Single mutations in a nanobody designed against a VRR-NUC domain-containing protein

The surface covered by the nanobody on its target, a VRR-NUC domain-containing protein from Eubacteriales, comprised a short strand, the neighbouring loops and flanking helices. One helix was rich in charged residues, while the helical stretch after the strand offered mostly hydrophobic ones. All structures and outcomes were computed rather than measured, with each change in binding reflecting how a structure prediction model rated that variant's interface.

Target sequence: MRENVIERALRDAIKKQGGWCLKFVSPGTAGVPDRICLLPGGVIAFAELKAPGKHIKDGSLQEFWGKELDRMDFHWCEINTTEDAKALARYLGNLSRLRTGKEVSRRE

Starting nanobody sequence: QVQLVESGGGLVQAEGSLRLSCLVSGDDFDFANKGWYRQAPGKQREFVARISFNGRAEYADSVRGRFTISKDNSKKTLYLQMGSLQPEDTAVYYCRLLGLEVYWGQGTQVTVSS

This is the structural model for those sequences.
């Protein structure tokens, strides 16, 4: 499974939740997460995409930005599968519905 | 709605071990970013460890190799296994969950005597 398949899955799943999953680019700043997800109610999350079995390397700029985003209380995660992408989108969709006063989707 | 309750702290001798638990009430546990922070007297609260929904863990350099963060989604419980404890690990340990908002537990005291 390649990152492009995971990227498409995340983008489509976020759109189904009423949001946008955009490529995140910061010219002049290396290692920022691959995607920014935006949903109604001011819900924001950053996602780093990796093929299954691949991970952010210790000491990398990607690791630095993940730690910084977490320190600043931004949602951030590494996505390795299409299942992860769908799960993240459902979670962010539930946060969005809670913030906008709409019914949430439950798994339990 | 979200509540966090820490347990497992106490007094332990240097080189000893403790296991902290954080029971989370609420529907956000599985996907919320969750972690442990600590605060020693007179110091700012500092990051210890975090675990993502897919199980990836990250650690502060000062605890890497000695502490292990884990979770049990069915019990909605976050854990911190602390090994090779040293007096400088003495602090109040806080559970943190990033969901709709940032939620903190009340903290559990860990005291490491020489």
């Amino acid at each position: 499974m390649r990152e492009n398949v995971i990227e498409r899955a995340l983008r489509d799943a976020i759109k189904k939740q009423g949001g946008w999953c955009l490529k995140f680019v910061s010219p002049g700043t290396a290692g920022v997460p691959d995607r920014i997800c935006l949903l109604p109610g001011g819900v924001i999350a950053f996602a780093e995409l990796k093929a299954p079995g691949k991970h952010i390397k210790d000491g990398s700029l990607q690791e630095f930005w993940g730690k910084e985003l977490d320190r600043m209380d931004f949602h951030w995660c590494e996505i390795n599968t299409t299942e992860d992408a769908k799960a993240l989108a459902r979670y962010l969709g539930n946060l969005s519905r809670l913030r906008t006063g709409k019914e949430v989707s439950r798994r339990e | 709605q979200v509540q966090l309750v820490e347990s497992g702290g106490g007094l332990v001798q240097a080189e000893g071990s403790l296991r902290l638990s954080c029971l989370v009430s609420g529907d956000d546990f599985d996907f919320a970013n969750k972690g442990w922070y600590r605060q020693a007297p007179g110091k700012q609260r500092e990051f210890v460890a975090r675990i993502s929904f897919n199980g990836r863990a990250e650690y502060a350099d000062s605890v890497r190799g000695r502490f292990t963060i884990s979770k049990d989604n069915s019990k909605k419980t976050l854990y911190l296994q602390m090994g090779s404890l040293q007096p400088e690990d003495t602090a109040v340990y806080y559970c943190r969950l990033l969901g709709l908002e940032v939620y903190w537990g009340q903290g559990t005291q860990v005291t490491v005597s020489s």

Residues were numbered sequentially along each chain, not by an antibody scheme. Each step made one mutation in the best design so far.

Step 1 made A32I in CDR1, where the alanine only grazed target Y91. The variant was more likely to bind, by the model, and was carried forward. The isoleucine also made only marginal contact with Y91. Elsewhere, binder R64 gained salt bridges to target D58 and E63, and binder N33 lost its hydrogen bond to the backbone of target W76. The local contacts did not explain the gain.

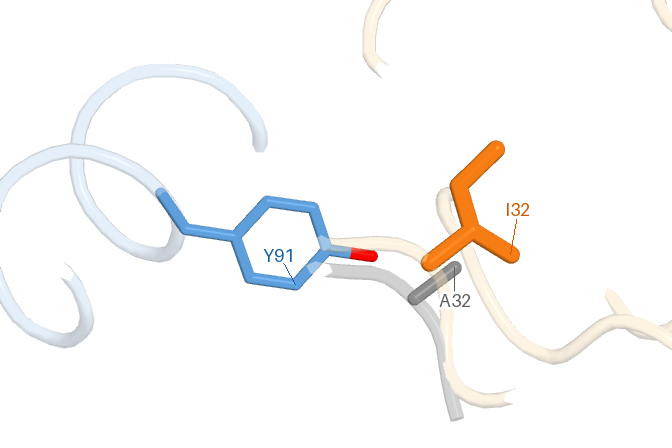
A32I beside target Y91, with the old side chain in gray, the new one in orange and the target in blue. These views use one predicted model apiece and draw its polar contacts as dashes; the discussion ignores those that don't recur across predictions.

Step 2, R50G, replaced a CDR2 arginine that lay against target D70, on the charged helix, and formed a salt bridge with it. The mutation was predicted to destabilize the complex greatly and was discarded. Glycine made no consistent target contact. Losing the charge pair probably outweighed the contacts gained between binder N33 and target W76 and between binder L100 and target L95.

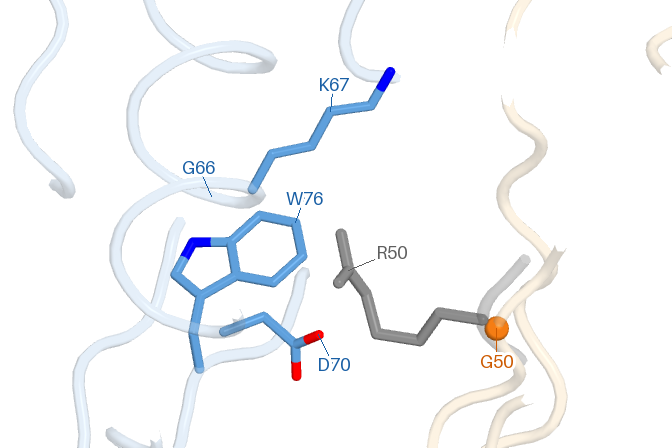
R50G with target G66, K67, D70 and W76.

Step 3 introduced V102K in CDR3, where the valine rested against target D73. By the model, this variant was far less likely to bind, and it was dropped. It could not be placed reliably on the target. Although lysine might seem a natural partner for aspartate, its long, flexible side chain may have fitted this site poorly.

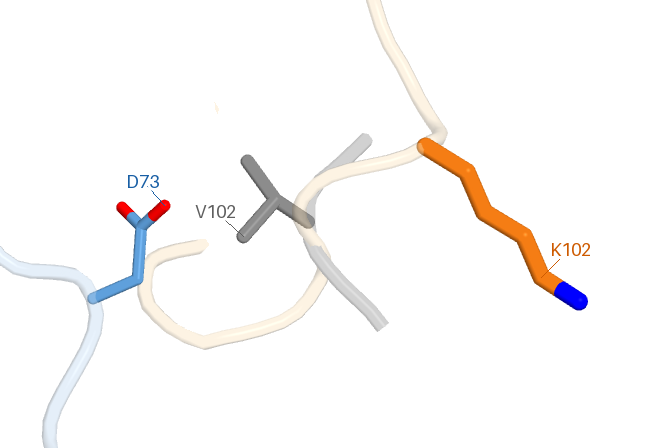
V102K, overlaid on the earlier design's pose, with target D73.

In step 4, F31L changed a CDR1 phenylalanine that contacted target A87 and Y91. The mutation was predicted to destabilize the complex and was not kept. Leucine retained only Y91, suggesting that the larger ring spanned this helical patch better. Binder R56 also lost its hydrogen bond to target I56, and binder R64 its salt bridge to target E63.

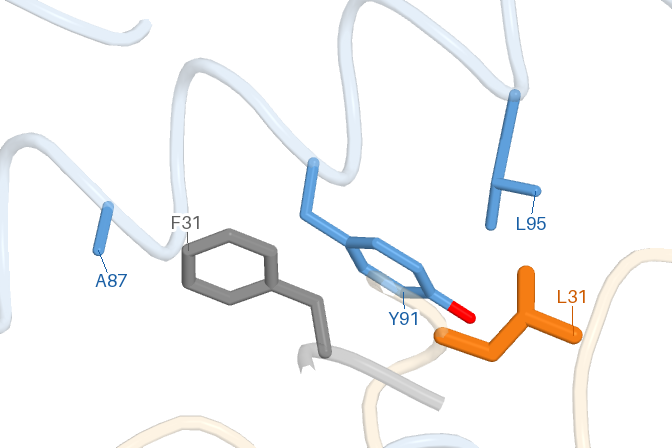
F31L with target A87, Y91 and L95.

Step 5, V102A, returned to the valine lying against target D73. The model rated the variant much less likely to bind, so valine stayed. No dependable binding arrangement emerged. Taken with the lysine result, this suggested a need for compact bulk, of which alanine had too little.

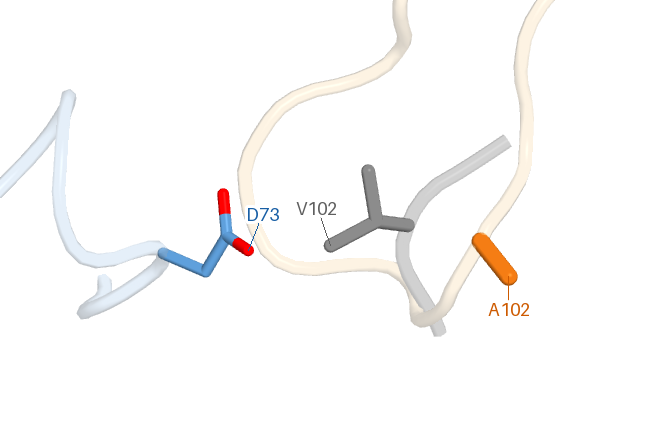
V102A, overlaid on the earlier design's pose, with target D73.

Step 6 made R96Q in CDR3. The arginine formed salt bridges with target D70 and D73 and a hydrogen bond to the D70 backbone. Strong destabilization was predicted, and the mutation was rejected. The nanobody's position became uncertain. Glutamine can donate hydrogen bonds but is shorter and neutral, so it probably could not replace a positive charge shared between the aspartates.

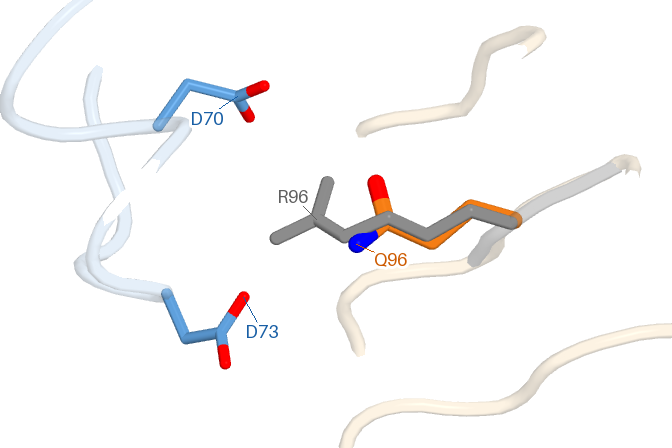
R96Q, overlaid on the earlier design's pose, with target D70 and D73.

In step 7, R50T again replaced the CDR2 arginine paired with target D70. The variant was far less likely to bind, by the model, and was set aside. The prediction did not settle on a placement. Neither threonine nor glycine substituted for arginine, which pointed to a need for its reach and charge.

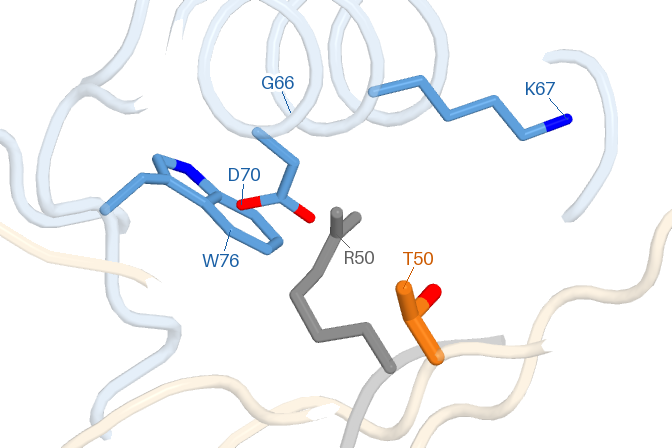
R50T with target G66, K67, D70 and W76.

Step 8, L98V, shortened a CDR3 leucine that lay along target D73, F74 and H75 while its backbone hydrogen-bonded to target Y91. This was predicted to destabilize the complex, and leucine was retained. Valine kept the backbone bond but lost the loop packing, probably for lack of reach. Binder G99 and L100 also lost backbone hydrogen bonds to target H75 and R99, respectively, and new packing by binder I32 and L100 apparently did not compensate.

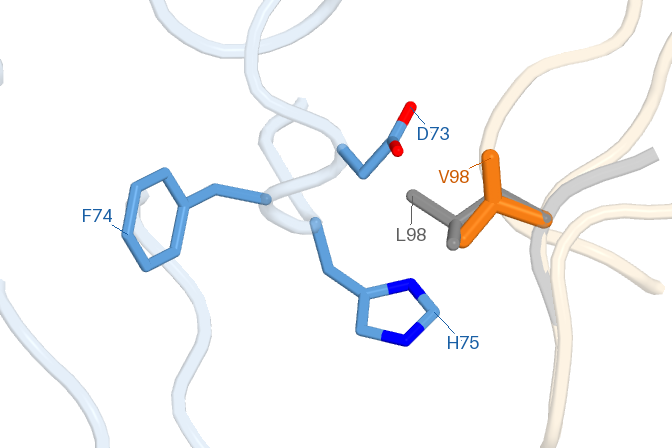
Binder mutation L98V with target D73, F74 and H75.

Step 9 made I32P at the CDR1 isoleucine that lightly touched target Y91. Binding became less likely, by the model, and isoleucine stayed. Yet the proline and binder D28 both settled against Y91, and binder N33 regained its bond to target W76. These contacts did not account for the result, although proline's backbone constraints may have been unfavorable.

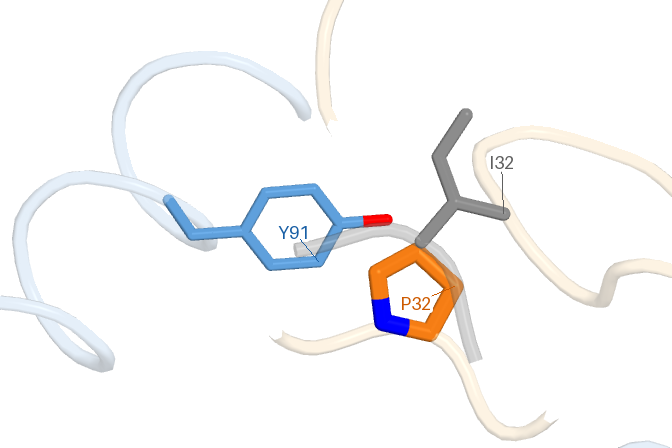
I32P with target Y91.

In step 10, R56H replaced a CDR2 arginine that contacted target H55, formed a salt bridge with target E78 and hydrogen-bonded to the backbone of target I56. The mutation was predicted to stabilize the complex and joined A32I in the best design so far. Histidine stayed against H55 and E78 and formed hydrogen bonds to target H55 and N80. A compact polar ring may have suited this site better than a long cation. Binder I32, N33 and L100 also gained contacts with target L88, W76 and L95, respectively.

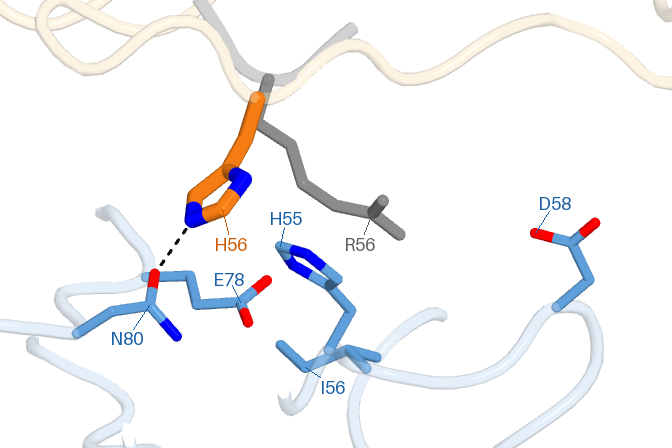
R56H with target H55, I56, D58, E78 and N80.

Step 11, G99S, added a side chain to a CDR3 glycine whose backbone hydrogen-bonded to target H75. The model found the variant much less likely to bind, and glycine was kept. No reliable complex was obtained. The close backbone approach may have left no room for serine, or required a conformation that favors glycine.

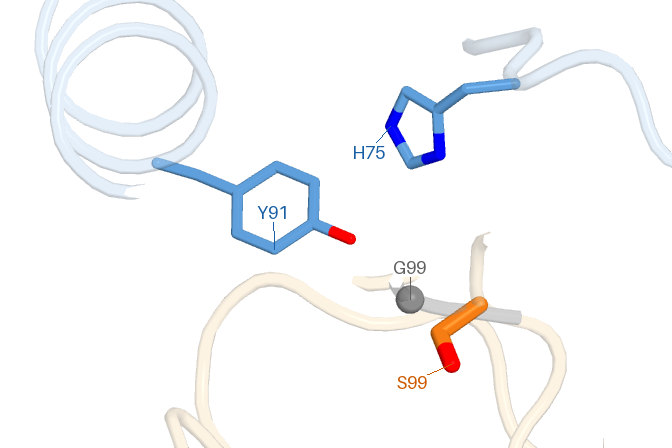
G99S with target H75 and Y91.

Step 12 made N54S in CDR2. The asparagine lay against target D84 and hydrogen-bonded both to it and to the backbone of target E78. The mutation was predicted to be strongly destabilizing and was discarded. Serine merely brushed target H55, E78 and N80, and was probably too short to bridge strand and helix. Binder H56 lost its bond to N80 and binder I32 its contact with target L88, although binder F31 gained packing against target A87 and Y91.

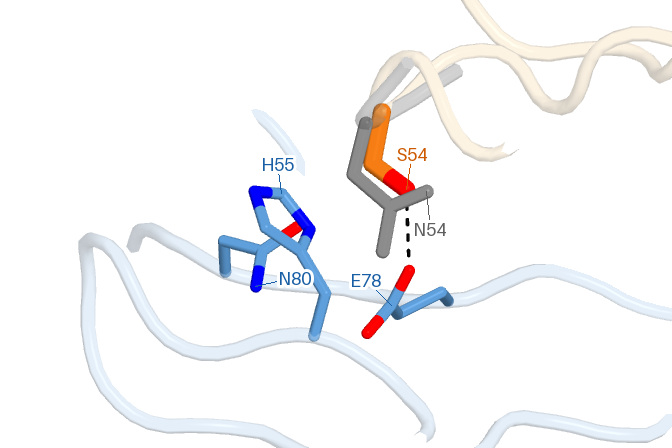
N54S, with the earlier binder overlaid on the new pose, beside target H55, E78 and N80.

Step 13 tried N54H at the same asparagine linking target E78 and D84. This variant was also far less likely to bind, by the model, and was dropped. Its placement was unresolved. With both a smaller and a larger polar residue disfavored, the site appeared to depend on asparagine's particular hydrogen-bonding geometry.

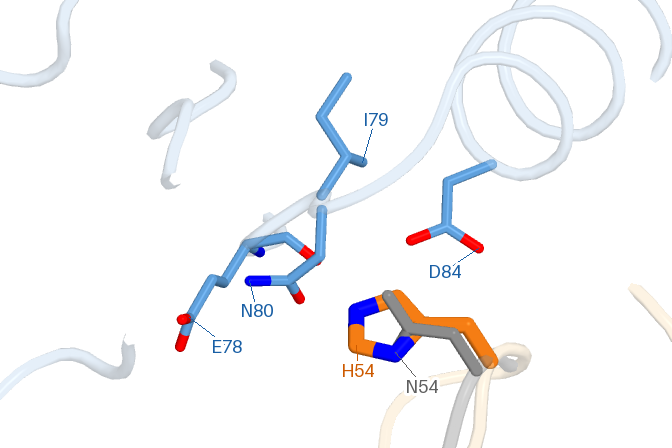
N54H, overlaid on the earlier design's pose, with target E78, I79, N80 and D84.

In step 14, L100F enlarged a CDR3 leucine that sat against target L95, L98 and R99. Destabilization was predicted, and the mutation was not adopted. Phenylalanine touched the same residues, so the contacts offered no explanation, though a rigid ring may have fitted the helix less comfortably.

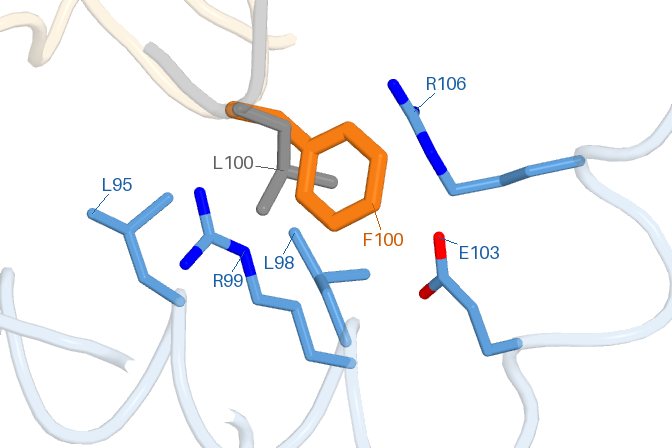
L100F with target L95, L98, R99, E103 and R106.

Step 15, E58L, replaced a CDR2 glutamate that touched target K67 and lay near the like charge of target E63. The variant was more likely to bind, by the model, and became the best design so far. Leucine nestled against target G66, K67 and W76, and binder D61 gained a salt bridge with K67. Relief of repulsion and added nonpolar packing probably both helped, despite lost contacts between binder I32 and target L88 and between binder F53 and target C77.

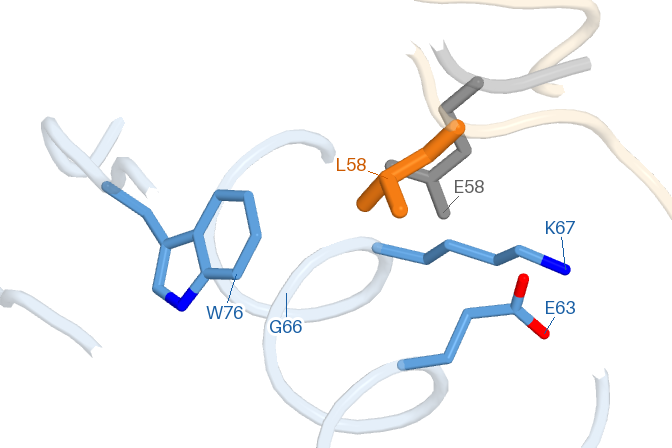
E58L with target E63, G66, K67 and W76.

Step 16 made N33I in CDR1, where the asparagine now hydrogen-bonded to target H75. Predicted stability was essentially unchanged, and the mutation was not carried forward. Isoleucine leaned against H75, while binder F53 regained target C77 and binder H56 lost its packing against target H55. The gains and losses may have roughly cancelled.

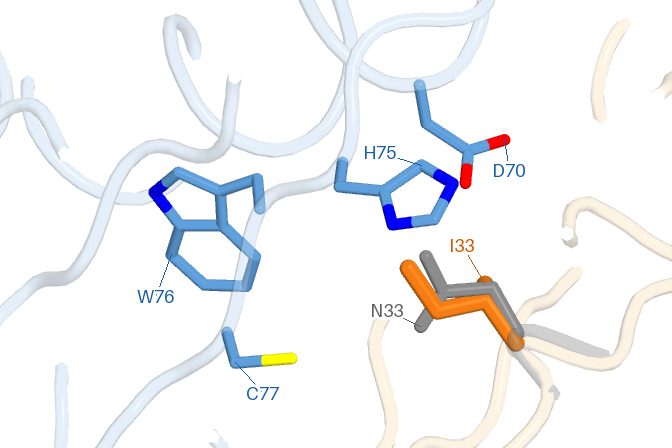
N33I with target D70, H75, W76 and C77.

In step 17, V102T put a hydroxyl in place of a methyl group on the valine touching target D73. By the model, the variant was less likely to bind, and it was not kept. Threonine preserved the contact and added a hydrogen bond to D73, which perhaps did not repay the cost of removing water from the hydroxyl. Its valine-like shape may explain why it fared less badly than alanine or lysine.

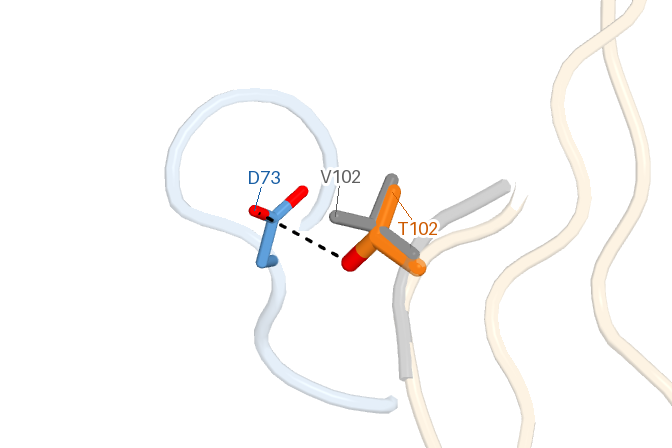
V102T with target D73.

The best design overall carried A32I/R56H/E58L and was far more likely to bind than the starting nanobody, by the model.

Final nanobody sequence: QVQLVESGGGLVQAEGSLRLSCLVSGDDFDFINKGWYRQAPGKQREFVARISFNGHALYADSVRGRFTISKDNSKKTLYLQMGSLQPEDTAVYYCRLLGLEVYWGQGTQVTVSS

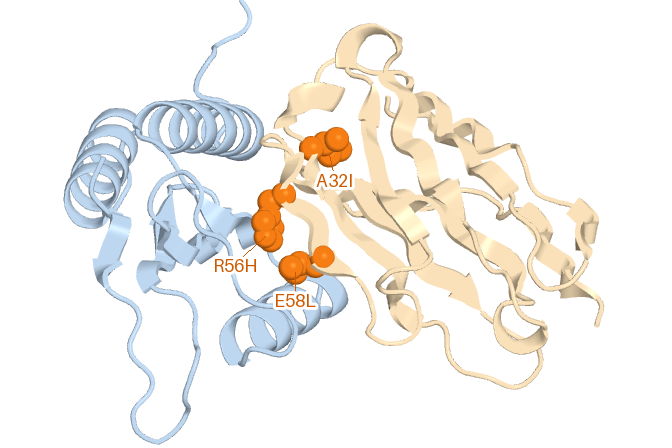
The whole final complex, with the target in pale blue, the binder in pale orange and the side chains changed by A32I/R56H/E58L as orange spheres.

Overall, the predictions favored a binder that met target D70 with arginines at positions 50 and 96, the latter also reaching target D73, and linked target E78 and D84 through asparagine at 54. In CDR3 they favored glycine at 99 and closely fitted aliphatic side chains: leucine at 98 on the target loop, leucine at 100 on the hydrophobic helix and valine at 102. In CDR2, histidine was preferred to arginine at 56, and leucine to glutamate at 58, with framework D61 and R64 supplying salt bridges in the same region. In CDR1, phenylalanine at 31 and isoleucine at 32 were preferred, although neither was a clear contact in the final complex, and position 33 accepted asparagine or isoleucine. The predictions argued against removing the arginines at 50 and 96, resizing closely fitted side chains, placing an acid at 58 near target E63, or making position 102 polar simply because an aspartate lay beside it.